# Tuning a minibinder against a bacterial AAA+ ATPase domain

The target is an ORC1/DEAH AAA+ ATPase domain-containing protein from Actinomycetes, and the sequence used here may be just one domain of it. Its binding site combines beta strands with helices bearing aromatic, small nonpolar and positively charged side chains.

Target sequence: MCRVQFRARPTPRDIRHTLFDALGVAGVPPLRPIEFDQTLKTVLSERFRVLVCDEAQWMSRECFEYWRHLWDDRRTDIAIVFVGGGDCYHVLSREPMLSSRVYVWQEFRRMTPEQVLRVIPAFHPVWDHTDPDVLSFADAHAGHGNFRSWAKLTAHTVRALQRLDRDRIDREVLGSVFAKMSGRSG

Starting minibinder, 69 residues: DNERMVLVLTDPDDPDPEKNRVIFILTHNKETDEIKVDMVVLDDGEVESLTWEAKPKTVKVFHDAKLAQ

In silico complex, binder last:
Amino acid sequence: MCRVQFRARPTPRDIRHTLFDALGVAGVPPLRPIEFDQTLKTVLSERFRVLVCDEAQWMSRECFEYWRHLWDDRRTDIAIVFVGGGDCYHVLSREPMLSSRVYVWQEFRRMTPEQVLRVIPAFHPVWDHTDPDVLSFADAHAGHGNFRSWAKLTAHTVRALQRLDRDRIDREVLGSVFAKMSGRSG
Amino acid sequence: DNERMVLVLTDPDDPDPEKNRVIFILTHNKETDEIKVDMVVLDDGEVESLTWEAKPKTVKVFHDAKLAQ
Repeated sequence: MCRVQFRARPTPRDIRHTLFDALGVAGVPPLRPIEFDQTLKTVLSERFRVLVCDEAQWMSRECFEYWRHLWDDRRTDIAIVFVGGGDCYHVLSREPMLSSRVYVWQEFRRMTPEQVLRVIPAFHPVWDHTDPDVLSFADAHAGHGNFRSWAKLTAHTVRALQRLDRDRIDREVLGSVFAKMSGRSG
Repeated sequence: DNERMVLVLTDPDDPDPEKNRVIFILTHNKETDEIKVDMVVLDDGEVESLTWEAKPKTVKVFHDAKLAQ
């Protein structure tokens, strides 16, 4: 996974340099754009990568065309995720080539406690075989029926089990997770 | 040969939604019928990611979560 972030009005040159750094490419960036692009495309062909382009609302059409150029290349194996405020969805939905890929902006409302018990075990295997009272405990302290919160909780729980070399989720493991998630559940 | 779907979850109650998002990328391998989920969590500007193989019930989760609205 590779996150790239822009605060100013970026150019394709800015995208090249940011990708070069974020991908950890060895050496000095090529001076010529054609050689630069070939270098980046070679790195992006080596394995599947998710490129997260944050603040997409600041990008010009020229920048979106450059991203599409990288994505459409026969050699690259990437998914590009554009995140941003307001107008980002409208810009992306108007691009004909992007509409052939399913980009869905989804607002998720809060789950009821009963929905949590059905949905979360189906969502990720880490919650398989977790007692319902442990799931209810996690929902009361961190999830709060919010699927975004549960996705975050899931990621941290997987990392905690790996770090602690454990294979079961109990209240002790979750207590460690809550502490790492800034302690709001405290 | 692979088909991808990108889902970006927003929370209308989040005071800073720009920095707090969850992104799912579902990759369907049409030859094997396998679905891979890549999840990217943006948490106050920090990025976490997780990858796993989706089961048929996992695909239903995204459907049911939408219908809960």

Every structure and outcome here is a computed prediction, and none rests on a binding measurement.

At the start, the binder's first strand pairs with the backbone of target V104 and Q106. Its other three strands and its helix reach a nonpolar patch around target F123, F147 and A151, next to positively charged R148 and K152. Each mutant is built from, and compared with, the best design so far, called the template.

## H63Y

With H63Y in the binder's helix, the modelled interface stays about the same. Neither histidine nor tyrosine keeps steady contact with the target, which may be why the swap matters so little. The starting design remains the template.

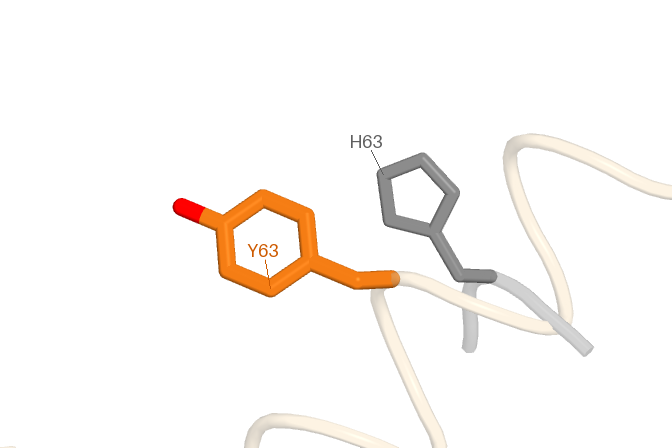
H63Y, with the old side chain in gray and the new in orange; target residues, otherwise blue, are too distant to be drawn. The close-ups each come from a single predicted structure, whose polar contacts are dashed; only those that persist from model to model count as bonds in the text.

## R21A/K66L

Combining R21A in the second strand with K66L in the helix improves the modelled interface. The arginine lies against target V83 and hydrogen-bonds to the G84 backbone, whereas alanine only grazes target R148. At binder position 66, lysine's packing against target Q106 gives way to a light touch from leucine.

These thinner contacts do not explain the gain. Removing two long, charged side chains may lower the cost of shedding water at the interface, but neither change can be credited alone. Both enter the template.

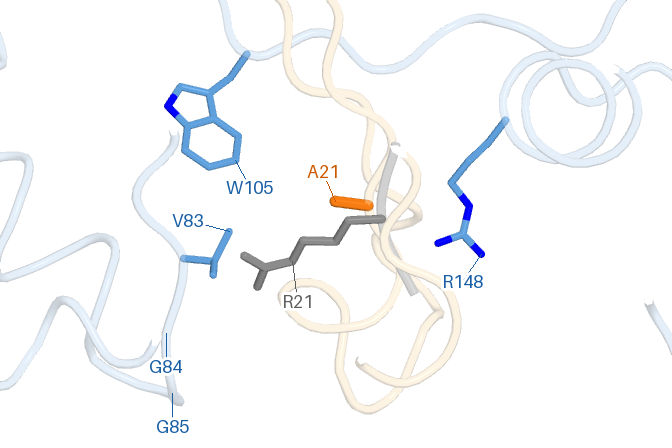
R21A with target V83, G84, G85, W105 and R148.

## V8E/W52Y

The modelled interface deteriorates with V8E in the first strand and W52Y in the fourth. Valine has only glancing contacts in this template, while the glutamate residue pairs with the backbone of target V104 and Q106 and rests on W105. Tyrosine preserves tryptophan's hydrogen bond to the target F123 backbone and its contacts with H124 and P125, but stops packing against F123.

A partly buried charge, a smaller ring or both could outweigh the added hydrogen bonds. Neither change is kept.

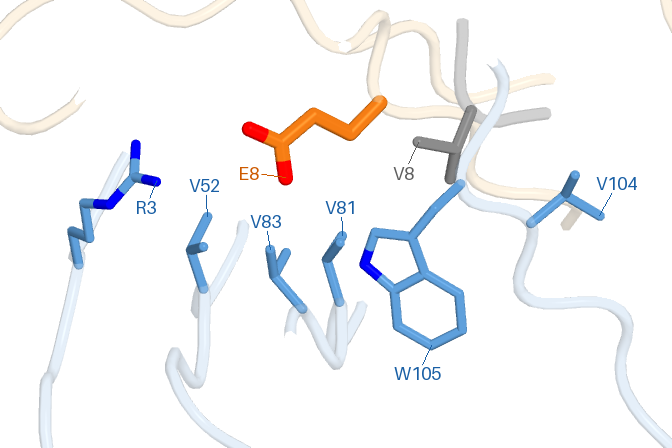
V8E with target R3, V52, V81, V83, V104 and W105.

## R4I

R4I, early in the first strand, leaves the modelled interface essentially unchanged. A salt bridge to target D77 is traded for nonpolar contact with target W71, and binder T10 regains a backbone hydrogen bond to target Q106. The exchange appears roughly even, and the template keeps its arginine.

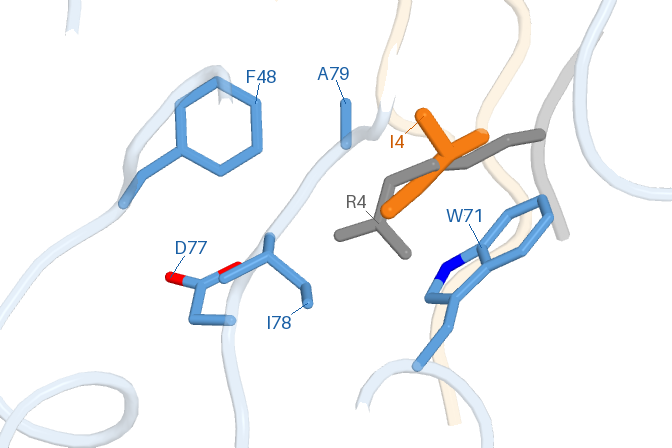
R4I with target F48, W71, D77, I78 and A79.

## H63Y on the R21A/K66L template

Made in this background, H63Y improves the modelled interface. Histidine has no stable partner and tyrosine merely brushes target V104, but the binder shifts its position. Binder T10 now forms backbone hydrogen bonds with target Q106 and F108, and binder M5 meets target V104.

The benefit probably comes from the longer strand pairing more than from the tyrosine's own contact. Since the same swap is neutral in the starting design, its value seems to depend on the surrounding sequence. Y63 joins the template.

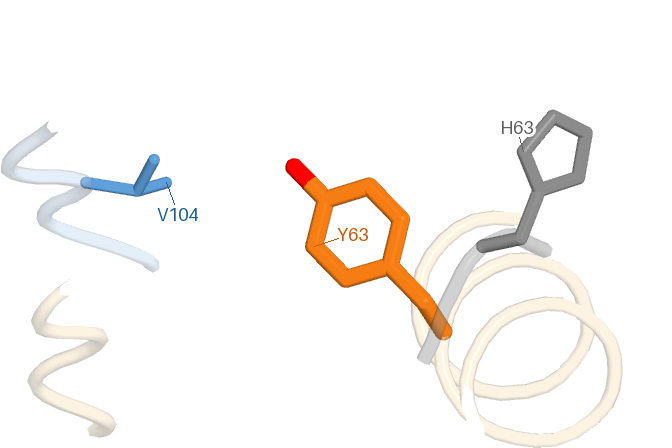
H63Y beside target V104, with the old binder laid onto the new pose.

## M39L/D43P

When the third strand takes both M39L and D43P, the modelled interface deteriorates. Methionine spans target F123 and A151, while leucine reaches only F123. Aspartate forms salt bridges with target R148 and K152, while proline just skims target R3 and R148.

Losing the charge pairs is a plausible cause, although reduced packing and proline's rigid backbone could contribute. The mutant is set aside.

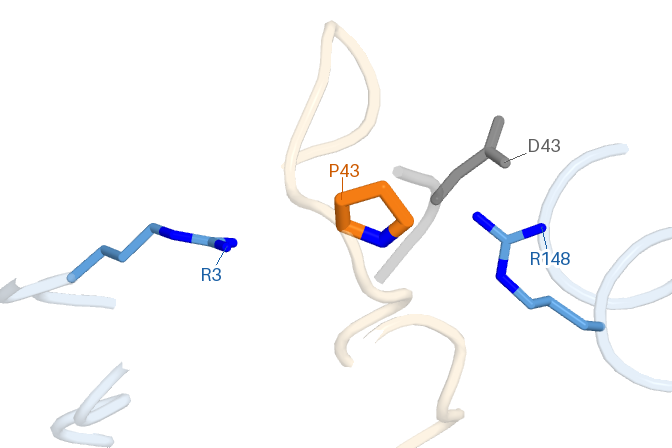
D43P near target R3 and R148, with the old binder superimposed on the new pose.

## V6R/L7I

V6R/L7I changes two neighbours in the first strand, and the modelled interface deteriorates sharply. Isoleucine keeps leucine's contact with target V104. Arginine finds target I78 and A79 and retains the backbone bond to V104, but gives up valine's packing on target Y103 and its backbone bond to V102.

Frayed strand pairing at binder position 6 is a likely explanation, though the two changes are not tested separately. Both are dropped.

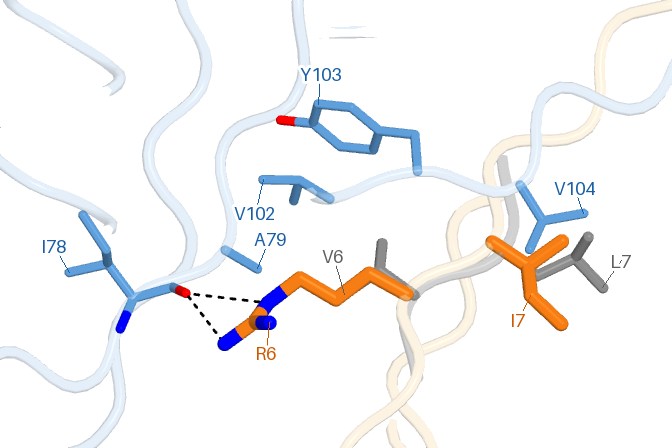
V6R/L7I with target I78, A79, V102, Y103 and V104, the old binder overlaid on the new pose.

## M39W

The modelled interface deteriorates severely with M39W alone. The third-strand methionine fits against target F123 and A151, but the tryptophan mutant cannot be placed reliably, so its contacts are unknown. A rigid double ring may be too bulky for a space that suits a flexible chain. Methionine stays.

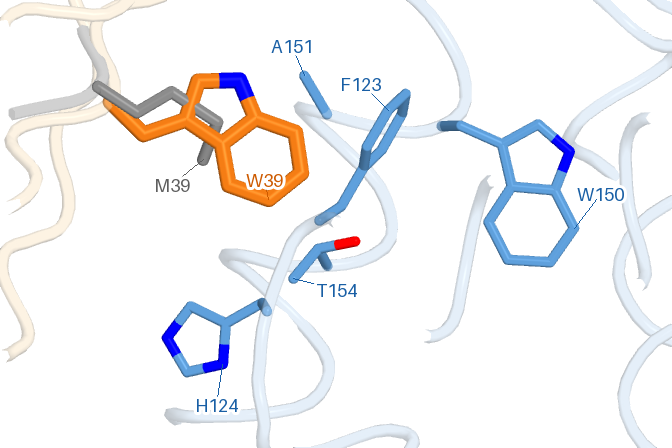
M39W with target F123, H124, W150, A151 and T154.

## E18N/M39I

Pairing the loop change E18N with M39I in the third strand makes the modelled interface deteriorate. Asparagine removes a negative charge near target D54, but also loses glutamate's packing against target R3 and D54 and its backbone's hydrogen bond to R3. Isoleucine holds target F123 and lets go of A151.

Either change could be responsible. Still, all three mutants that replace binder M39 fare worse, suggesting that its slender, unbranched shape suits this spot. The template is unchanged.

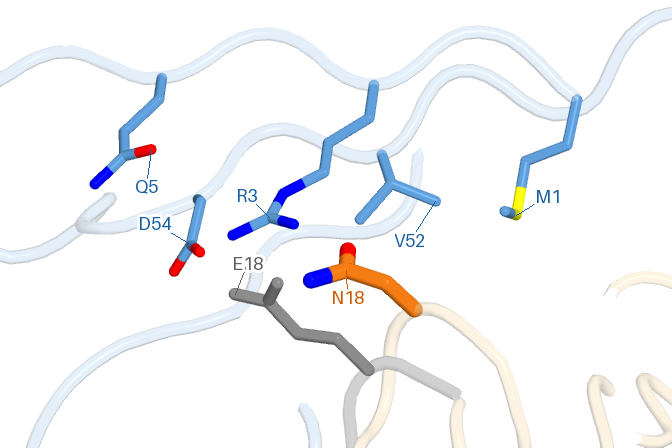
E18N with target M1, R3, Q5, V52 and D54.

## L9R

L9R puts a charge in the first strand, and the modelled interface deteriorates. Leucine sits against target Q106, F108 and F147. Arginine keeps the first two but misses F147, which binder L66 now touches. This aromatic patch probably accommodates a compact nonpolar group more readily than a charged one, and leucine is retained.

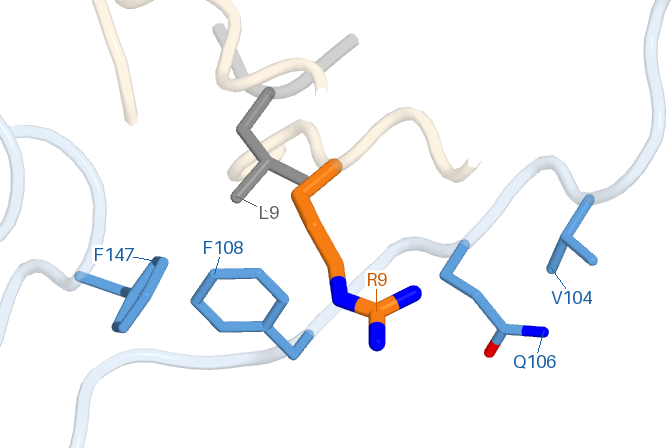
L9R with target V104, Q106, F108 and F147.

## D43R

Reversing a third-strand charge with D43R causes the modelled interface to deteriorate steeply. The salt bridges to target R148 and K152 vanish, and a positive side chain now sits near K152. Replacing attraction with repulsion would explain why this mutant suffers more than the one carrying uncharged proline here. The template keeps D43.

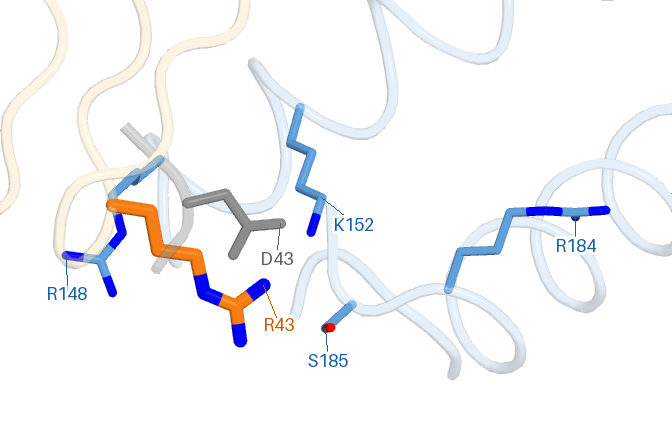
D43R with target R148, K152, R184 and S185.

## D11E

The modelled interface holds steady with D11E, at the end of the first strand. Both acids lie against target F108 and hydrogen-bond to N146, and the longer glutamate adds a salt bridge to target R148. Meanwhile, the backbone of binder L42 loses its hydrogen bond to that same arginine, perhaps cancelling the gain. The change is not adopted.

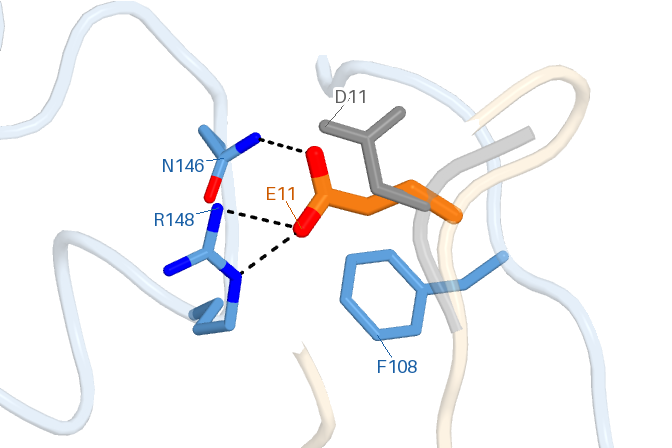
D11E with target F108, N146 and R148.

## L50R

With L50R in the fourth strand, the modelled interface deteriorates drastically. Leucine nestles among target H124, T154, A155 and V158, whereas the arginine mutant yields no dependable binding arrangement. A long, charged side chain is presumably a poor match for this largely nonpolar pocket. L50 remains.

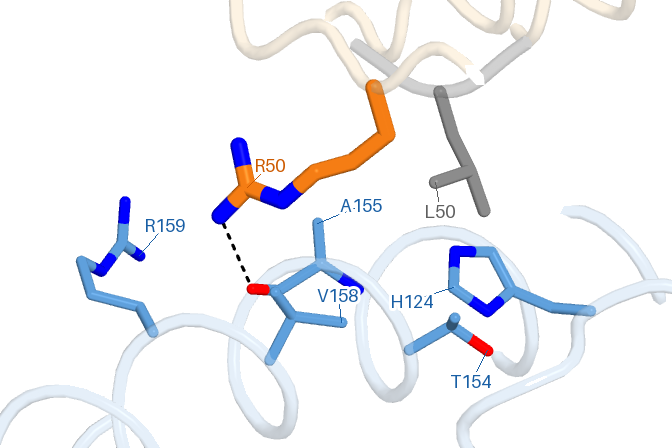
L50R with target H124, T154, A155, V158 and R159.

## D38T

D38T, in the third strand, makes the modelled interface deteriorate greatly. Aspartate only grazes target F48, and threonine lightly touches F48 and V50, so the local contacts do not account for the loss. Farther away, some contacts form and others break, including those of binder M5 with target V104 and binder V22 with target F147. The effect may be indirect, and aspartate is kept.

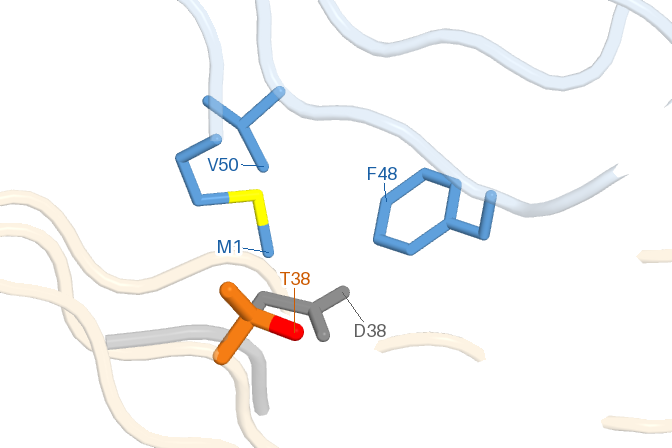
D38T with target M1, F48 and V50.

## V40P

Under V40P, also in the third strand, the modelled interface deteriorates. Valine has no lasting target contact in this template, while proline gains one with target M1. However, binder D43 loses its salt bridge to target R148, and hydrogen bonds to target N146 and H156 disappear.

Proline lacks a backbone NH and fits poorly within a sheet, so it may disturb the strand that positions D43. The change is discarded.

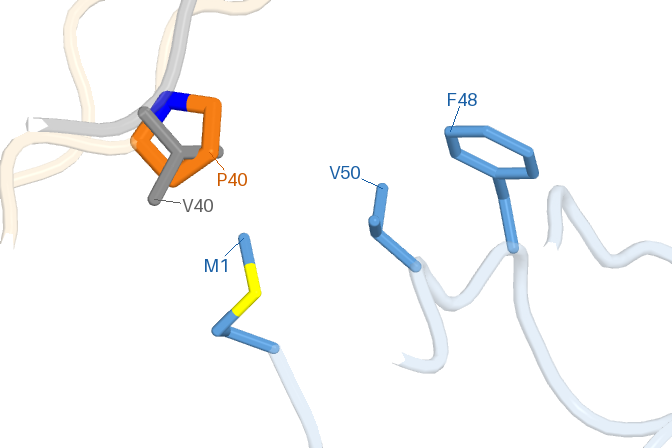
V40P with target M1, F48 and V50.

## P12V

The modelled interface improves with P12V, in the loop just after the first strand. Proline rests on target E107 alone. Valine keeps that contact, adds target R109 and forms a backbone hydrogen bond with target F108.

Replacing proline frees a backbone NH, and valine readily adopts a strand shape, so the change probably lets the two strands pair a little farther. V12 is carried forward.

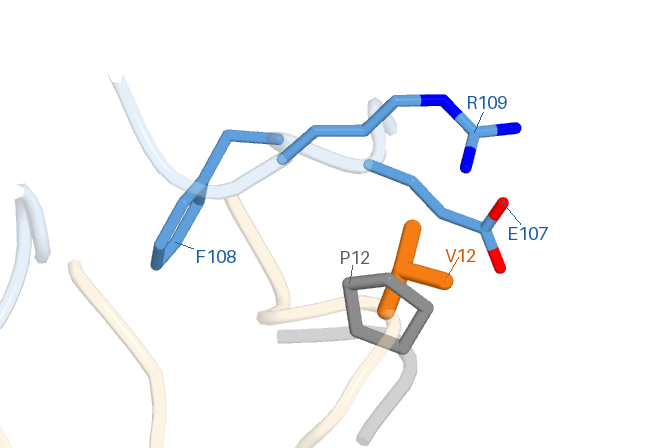
P12V with target E107, F108 and R109, the old binder laid onto the new pose.

## The resulting design

The best design overall carries P12V/R21A/H63Y/K66L. Its modelled interface improves greatly on the starting one and is predicted with confidence. In this complex, binder A21 lies against target Y89, and binder L66 sits among target F108, M111, V119 and F147.

Final sequence: DNERMVLVLTDVDDPDPEKNAVIFILTHNKETDEIKVDMVVLDDGEVESLTWEAKPKTVKVFYDALLAQ

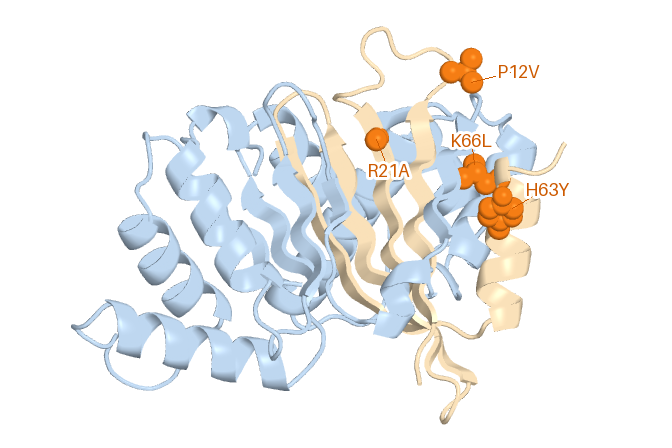
The whole final complex, with the target in pale blue, the binder in pale orange and side chains that differ from the start as orange spheres.

## What this target wants from a binder

The predictions favor extended backbone pairing along target V102 to F108, supplied by binder V6, V8, T10 and V12. Compact nonpolar side chains suit binder positions 6, 8 and 9, which meet the target's aromatic rings, and valine is preferred to proline at 12.

On the target's helices, they favor nonpolar groups of the appropriate shape. Binder M39 offers a flexible chain to target F123 and A151, and binder L50 fills the pocket by target A155 and V158. Binder F24, W52, F62 and L66 extend this packing, though their individual contributions are not isolated. Binder position 43 calls for an acid facing target R148 and K152. Aspartate at binder position 38 is also favored, as is tyrosine at 63 alongside A21 and L66, for reasons their direct contacts leave unclear.

The changes to avoid, by these predictions, are arginine at binder positions 9, 43 and 50, a bulky ring at 39, threonine at 38 and proline within the third strand. Charges at 6 and 8 also look unfavorable, although that evidence comes only from paired changes.